Client: A glutamate on a short helix of my target, the flagellar assembly factor FliW from Salicibibacter, sits against the CDR3 loop of my nanobody.

The target sequence is: MAITCRERKMRLIISTKYFGEIEVSESEVIVFPNGLPAFEDEKRWILQSYQGPFYVLQSVHTVEVSFLVCEIFSVFPDYQIDLPASVTEPLQLTNTQQASLWTILTINDPFETSTANLAAPLVLNVDEKKGKQYIPQDSEYSRQFPLLQRKESSSQNAYTNQKT

The starting nanobody is: QVQLQESGGGLVQPGGSLRLSCTASESFLILISMGWYRQISGKERELVARIDIDDGDTDYSDSVKGRFTITRDNTKNTVYLQMNSLKRGDTAVYYCNAEAGGFFSEHQIWGQGTQVTVSS

Co-folded model of the target and the binder:
Amino acid sequence: MAITCRERKMRLIISTKYFGEIEVSESEVIVFPNGLPAFEDEKRWILQSYQGPFYVLQSVHTVEVSFLVCEIFSVFPDYQIDLPASVTEPLQLTNTQQASLWTILTINDPFETSTANLAAPLVLNVDEKKGKQYIPQDSEYSRQFPLLQRKESSSQNAYTNQKT
Amino acid sequence: QVQLQESGGGLVQPGGSLRLSCTASESFLILISMGWYRQISGKERELVARIDIDDGDTDYSDSVKGRFTITRDNTKNTVYLQMNSLKRGDTAVYYCNAEAGGFFSEHQIWGQGTQVTVSS
């Protein structure tokens, strides 16, 4: 097997909830070895750009299984969490700069009532393309943390700042 | 779900014209480009024409330059391919394509394809 052949065989066809059938590189795939809670069999995922700071975390195998997510520090710059060895070792995180923290969103109507699950972040090793949802016993943050922050609402400003 | 909806294919004589259209429905997408590829029977898909969403730059394969024109209706998420001076070698399935953002690289969104047949 030539190196060139392996590189060219990295295409994958996925049916997705929001974007229909797409073609992606295999290098887009993030593996959650334990899946997500309630979705333990969904181990292969992609992130699709959506709007503003938002992505869709889409199961490779099951079209109906997807979540709206955002990178936590792009929206919640004061977020703090300590990652124990039980999280960092399975993800092969050897320094904190490899870690990317994400949160699952619940988008409501009106948008101002939307929330983020900051109590149970998704932890990604972007180099190894592995992920895990971390559910600490004693989180300081709500599972329904308001997406709008009183002092800064940059995600709201990104697309509600338009004038008629 | 977002889909690319194509129309305008069919049968035409050599020297004739067809216009293909493709609309991205329900666009919450961040699109980078839209365009057309074709698959001649027995061959891999090849680029025909593409237009960048940000600046409107176009790119054409050499085999269609001067005969085909891609345009975009910015208000409708729609691209059009005007195909003039059609030749028998243009017979193919034509696929609308859009590029969307992924976390590591672009994702390709494909239409279902529409047949164009150039025959006398």

Consultant: That is target Glu28, which hydrogen-bonds to binder Ser105 and His107, numbering sequentially along each chain. CDR3 also pairs its backbone with target strands at Glu23, Leu47 and Ser49, while CDR1 rests on Phe19, Tyr50 and Gln51. All these structures, and every change in binding, are computed rather than measured.

Client: Call the best design so far the template. Is the variant with Asp57Ser and Glu106Pro expected to keep, gain or lose binding?

Consultant: It is likely to gain binding, and becomes the template. Neither position 57 in CDR2 nor 106 in CDR3 touches the target steadily, before or after, so contacts do not explain this. Proline may stiffen the loop, or shedding negative charge may help near the target's glutamates.

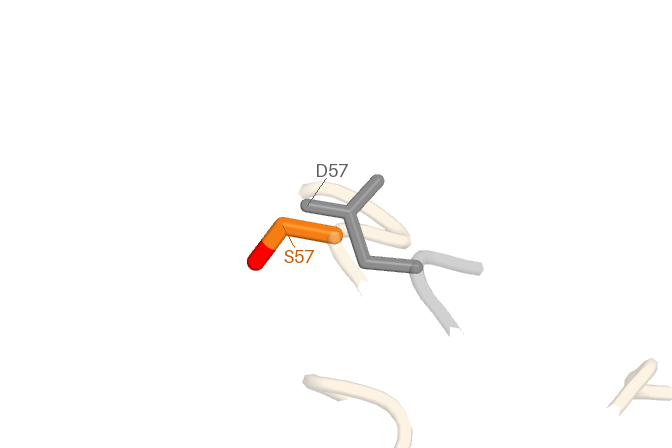
Asp57Ser, with no target residue near enough to draw; close-ups show old side chains in gray, new ones in orange and target residues in blue. Each close-up shows one of several predicted models, with close polar atoms joined by dashes; the text counts only contacts that most of the models share.

Client: Do Leu29Ser and Phe103Trp improve predicted recognition?

Consultant: No, predicted recognition worsens sharply, with no reliable binding arrangement. In the template, CDR1's Leu29 lies against target Phe19, and CDR3's Phe103 nestles among target Leu47, Tyr55, Trp102 and Val126. Serine gives up a greasy contact, and tryptophan may overfill that hollow.

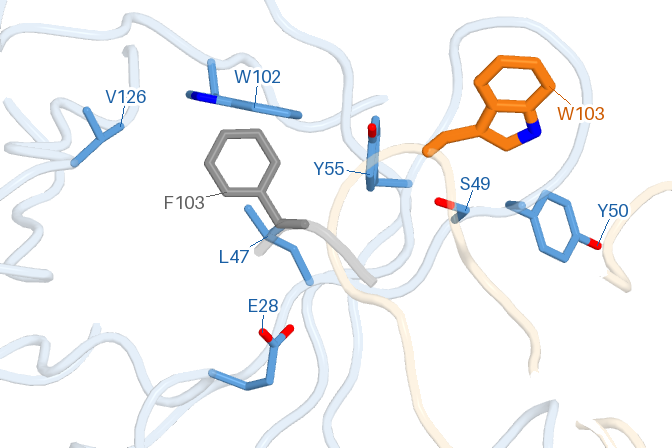
Phe103Trp, overlaid on the template pose, with target Leu47, Tyr55, Trp102 and Val126.

Client: Is the variant with Phe103Ala and Ser105Trp a stronger predicted binder than the template?

Consultant: No, it is predicted to be far weaker, and finds no convincing placement. Alanine would leave the hydrophobic hollow largely empty, while tryptophan replaces the small hydroxyl that bonds to target Glu28. Either could be responsible.

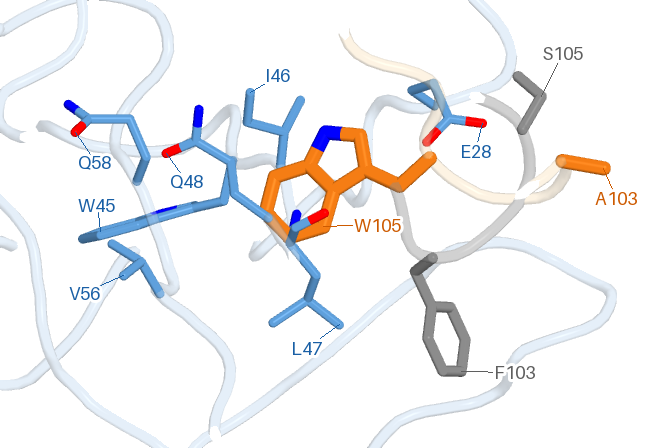
Phe103Ala and Ser105Trp, overlaid on the template pose, with target Glu28, Ile46, Leu47 and Gln48.

Client: Will Phe103Tyr and Ser105Asn let the binder engage more strongly in the model?

Consultant: No, much less strongly, with no dependable modelled complex. Tyrosine brings a hydroxyl toward the mostly nonpolar surface at target Leu47 and Val126. Asparagine can donate a hydrogen bond, but may not meet Glu28 as the shorter serine does.

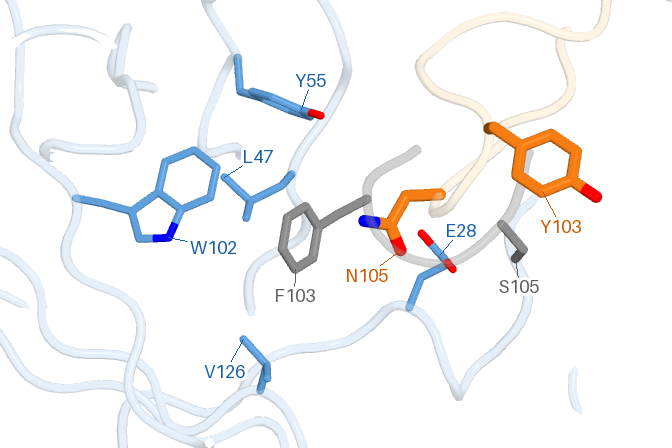
Phe103Tyr and Ser105Asn, overlaid on the template pose, with target Glu28, Leu47, Tyr55 and Trp102.

Client: Should I expect Gly101Ala with Phe104His to keep, gain or lose binding?

Consultant: It is likely to lose a great deal, and its position on the target becomes uncertain. Binder Gly101 hydrogen-bonds through its backbone to target Ser49, where a methyl group might interfere. Binder Phe104 lies against target Glu28, Ile30 and Lys129, which the smaller, more polar histidine may cover poorly.

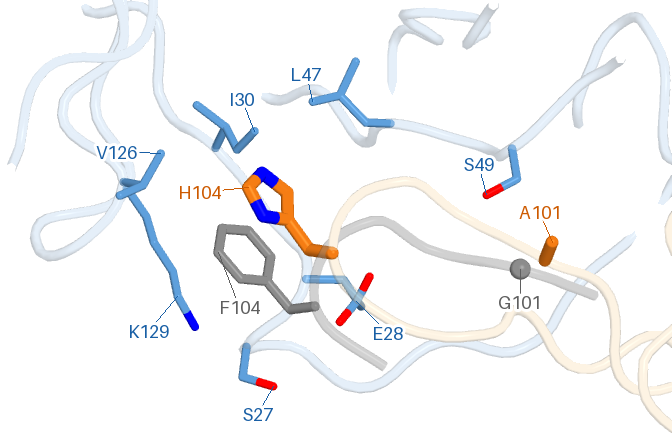
Gly101Ala and Phe104His, overlaid on the template pose, with target Glu28, Ile30, Ser49 and Lys129.

Client: Do Phe28Leu and His107Arg confer better predicted recognition?

Consultant: No, it is predicted to be much worse, without a trustworthy pose. The binder's Phe28, in CDR1, leans on target Tyr18 and Tyr50. Its His107 fits against target Ile22, Val24 and Gln48 while bonding to Glu28. Arginine suits a glutamate in charge, but may be too long for this spot.

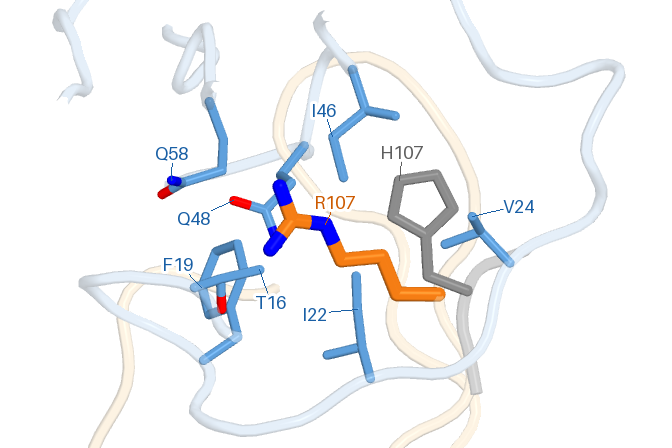
His107Arg, overlaid on the template pose, with target Ile22, Val24 and Gln48.

Client: Is the Phe28Gly and Gly102Tyr variant expected to bind more strongly than the template?

Consultant: No, far more weakly, and the prediction settles on no clear arrangement. Glycine removes the ring that meets the target tyrosines. Binder Gly102 only grazes target Glu28, Leu47 and Ser49, but it lies between residues that bond to the target's backbone, so a large ring could distort that stretch.

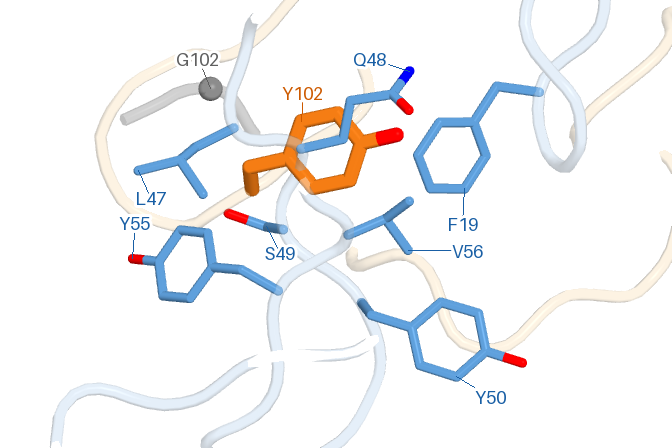
Gly102Tyr, overlaid on the template pose, with target Leu47, Gln48, Ser49 and Tyr50.

Client: Will Ile30Met and Ser105Asp give stronger modelled engagement?

Consultant: No, modelled engagement is far weaker, with no credible docking. Binder Ile30, in CDR1, touches target Tyr50, and methionine keeps its nonpolar character. I suspect aspartate more, since it replaces a hydrogen-bond donor with a negative charge beside target Glu28, but this trial cannot separate them.

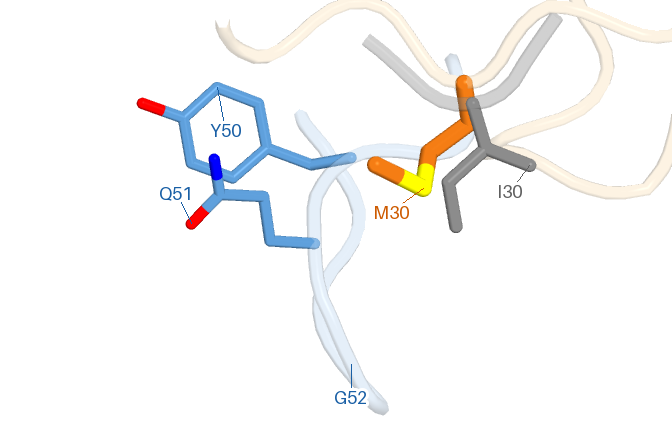
Ile30Met, overlaid on the template pose, with target Tyr50, Gln51 and Gly52.

Client: What is expected of Leu29Tyr with Gly102Tyr: binding kept, gained or lost?

Consultant: A heavy loss is likely, and the binder cannot be placed with confidence. Tyrosine is bulkier than the leucine resting on target Phe19, and position 102 again takes a ring beside the target strand. Crowding at either site is plausible.

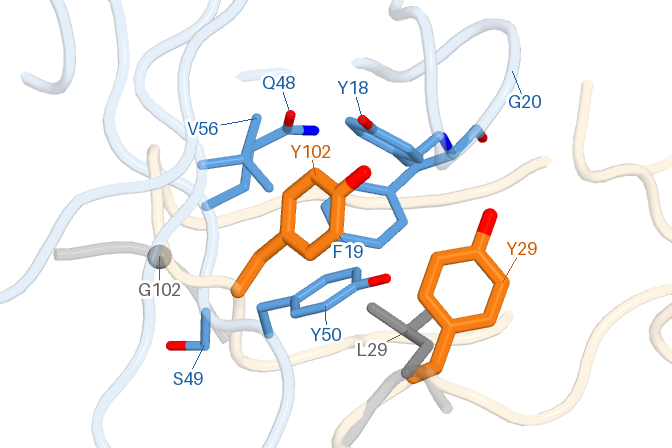
Leu29Tyr and Gly102Tyr, overlaid on the template pose, with target Tyr18, Phe19, Gln48 and Ser49.

Client: Does predicted recognition improve with Phe104Tyr and Ile109Leu?

Consultant: No, predicted recognition falls steeply, leaving no reliable complex. Phe104 gains only a hydroxyl, which may sit badly near target Ile30. Ile109, in CDR3, merely brushes target Phe19, Glu21 and Ile22, though its branching could help keep the backbone extended. The contacts do not readily explain so large an effect.

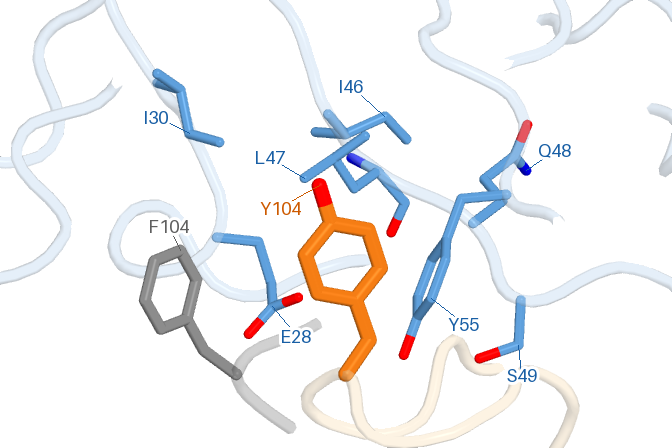
Phe104Tyr, overlaid on the template pose, with target Glu28, Ile30 and Leu47.

Client: Do Phe28Gln and Phe104Arg make a stronger predicted binder?

Consultant: No, a much weaker one in the prediction, with no well-defined pose. Both substitutions trade an aromatic face for a flexible polar chain. Glutamine may cover target Tyr18 and Tyr50 poorly, and arginine could be repelled by target Lys129 despite having Glu28 nearby.

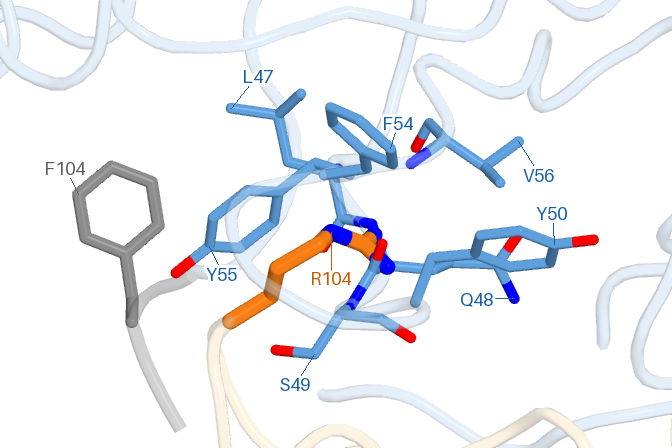
Phe104Arg, overlaid on the template pose, with target Leu47, Ser49, Tyr50 and Tyr55.

Client: Will Ile30Gly and Phe103Leu let the modelled binder engage more strongly?

Consultant: Yes, it is predicted to engage more strongly, and becomes the template. Leu103 still meets target Leu47 and Trp102, but gives up Tyr55 and Val126, and its backbone now bonds to Glu28 instead of Leu47. Gly30 hardly reaches target Tyr50, and binder Phe104 loses its contact with target Ile30. Leucine may let the loop settle closer to Glu28 while staying hydrophobic, though the glycine could equally contribute.

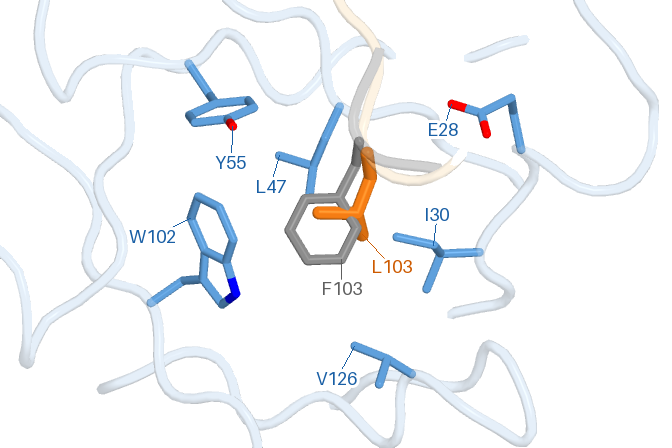
Phe103Leu with target Glu28, Leu47, Tyr55, Trp102 and Val126.

Client: Is the variant with Ser105Gly and Gln108Asn expected to keep, gain or lose binding?

Consultant: It is likely to lose binding, so the template stays. Gly105 keeps the backbone bond to target Glu28 but lacks serine's side-chain bond. Leu103 also loses its bond to Glu28, although Phe104 regains target Ile30. Asn108, in CDR3, preserves glutamine's backbone pairing and contact with target Glu23, so the looser hold on Glu28 seems the likelier cause.

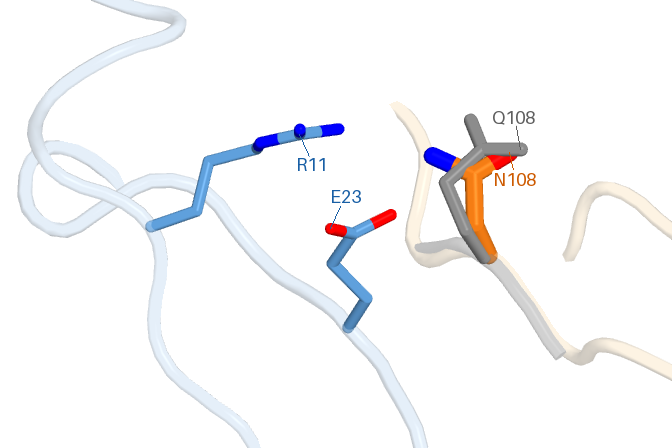
Gln108Asn with target Arg11 and Glu23.

Client: Do Gly101Ala and Gly102Asp confer improved recognition in the model?

Consultant: No, modelled recognition worsens greatly, and no placement is convincing. In the template, Gly101 pairs with the backbone of target Ser49, while Gly102 skims Glu28, Leu47 and Tyr55. The loop may need glycine's freedom here, and aspartate also brings like charge toward Glu28.

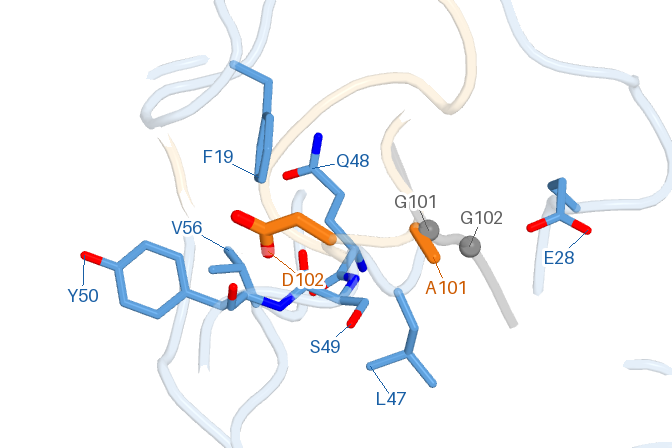
Gly101Ala and Gly102Asp, overlaid on the template pose, with target Glu28, Leu47, Gln48 and Ser49.

Client: Is the Leu29Val and Gly102Arg variant a stronger predicted binder than the template?

Consultant: No, it is predicted to be far weaker, with no dependable pose. Leu29 now only grazes target Tyr18, Phe19 and Tyr50, so valine has little contact to lose. Aromatic, acidic and basic residues at 102 have all accompanied large losses, which suggests a problem of space or backbone shape more than charge.

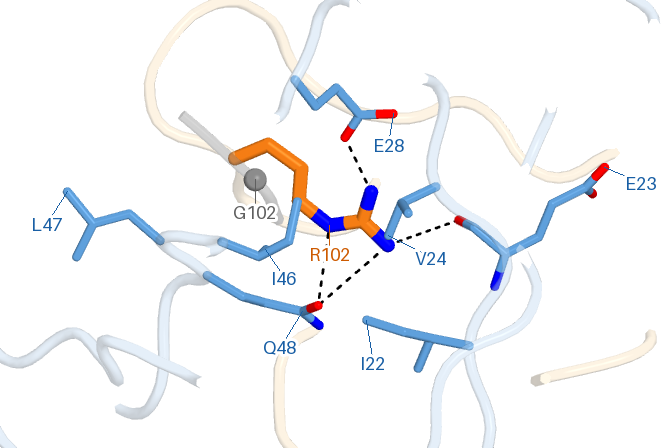
Gly102Arg with target Val24, Glu28, Ile46, Leu47 and Gln48.

Client: Will Leu103Phe and Gln108Asp strengthen predicted engagement?

Consultant: No, predicted engagement is much weaker, and the binder shifts on the target. Phe103 recovers the backbone bond to target Leu47 and the contacts with Tyr55 and Val126, but loses the bond to Glu28. Asp108 keeps the backbone pairing and forms a salt bridge with target Arg11, yet sits close to the like-charged Glu23. That repulsion may outweigh the bridge, and the return to phenylalanine may add to the loss.

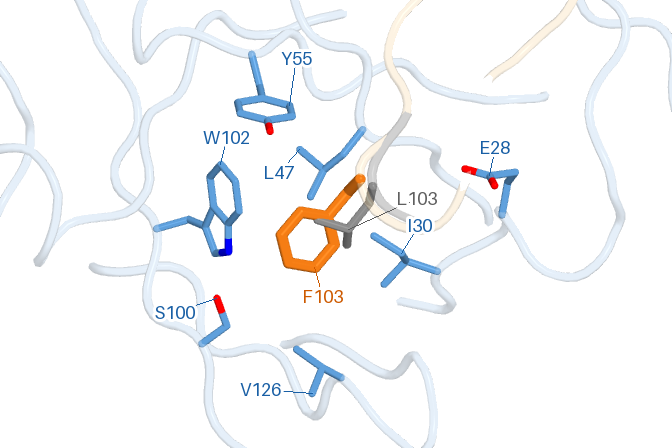
Leu103Phe with target Glu28, Leu47, Tyr55, Trp102 and Val126.

Client: Which design is best overall?

Consultant: The template carrying Ile30Gly, Asp57Ser, Phe103Leu and Glu106Pro. It is predicted to bind far better than the starting nanobody, with moderate confidence in its interface.

Its sequence is: QVQLQESGGGLVQPGGSLRLSCTASESFLGLISMGWYRQISGKERELVARIDIDDGSTDYSDSVKGRFTITRDNTKNTVYLQMNSLKRGDTAVYYCNAEAGGLFSPHQIWGQGTQVTVSS

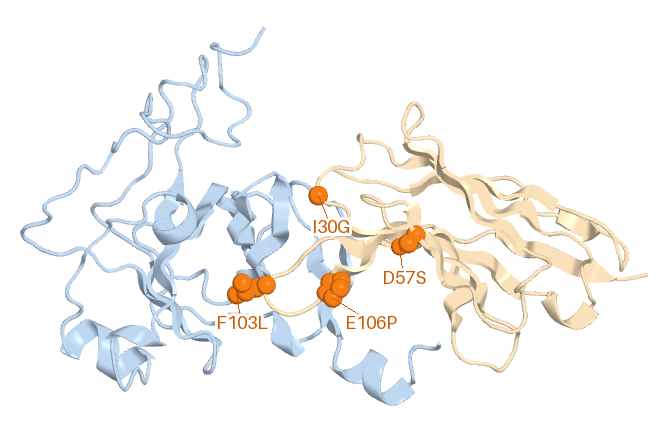
The final complex, with the target in pale blue, the binder in pale orange and side chains that differ from the start as orange spheres.

Client: What does this target want from a binder?

Consultant: The predictions favor a CDR3 that surrounds target Glu28 with hydrogen bonds, from the backbone at binder positions 103 to 105 and the side chains of Ser105 and His107. They favor a medium-sized hydrophobic residue at 103, such as leucine, against target Leu47 and Trp102, and phenylalanine at 104 against Glu28, Val126 and Lys129.

Backbone pairing holds the flanks: binder Gly101 with target Ser49, Gln108 with Glu23, and Val2 with Tyr18. Binder Trp110 also bonds to Glu23, while Val2 and Ala100 cover Phe19. Proline suits 106, and position 30 can do without a side chain.

The predictions argue against replacing the glycines at 101 and 102, putting tiny, very large or polar residues at 103, adding polarity at 104, or placing acids beside target Glu23 and Glu28. Binder Phe28 and Leu29 also seem safer left alone. Every trial pairs substitutions, so each of these side-chain preferences remains an inference.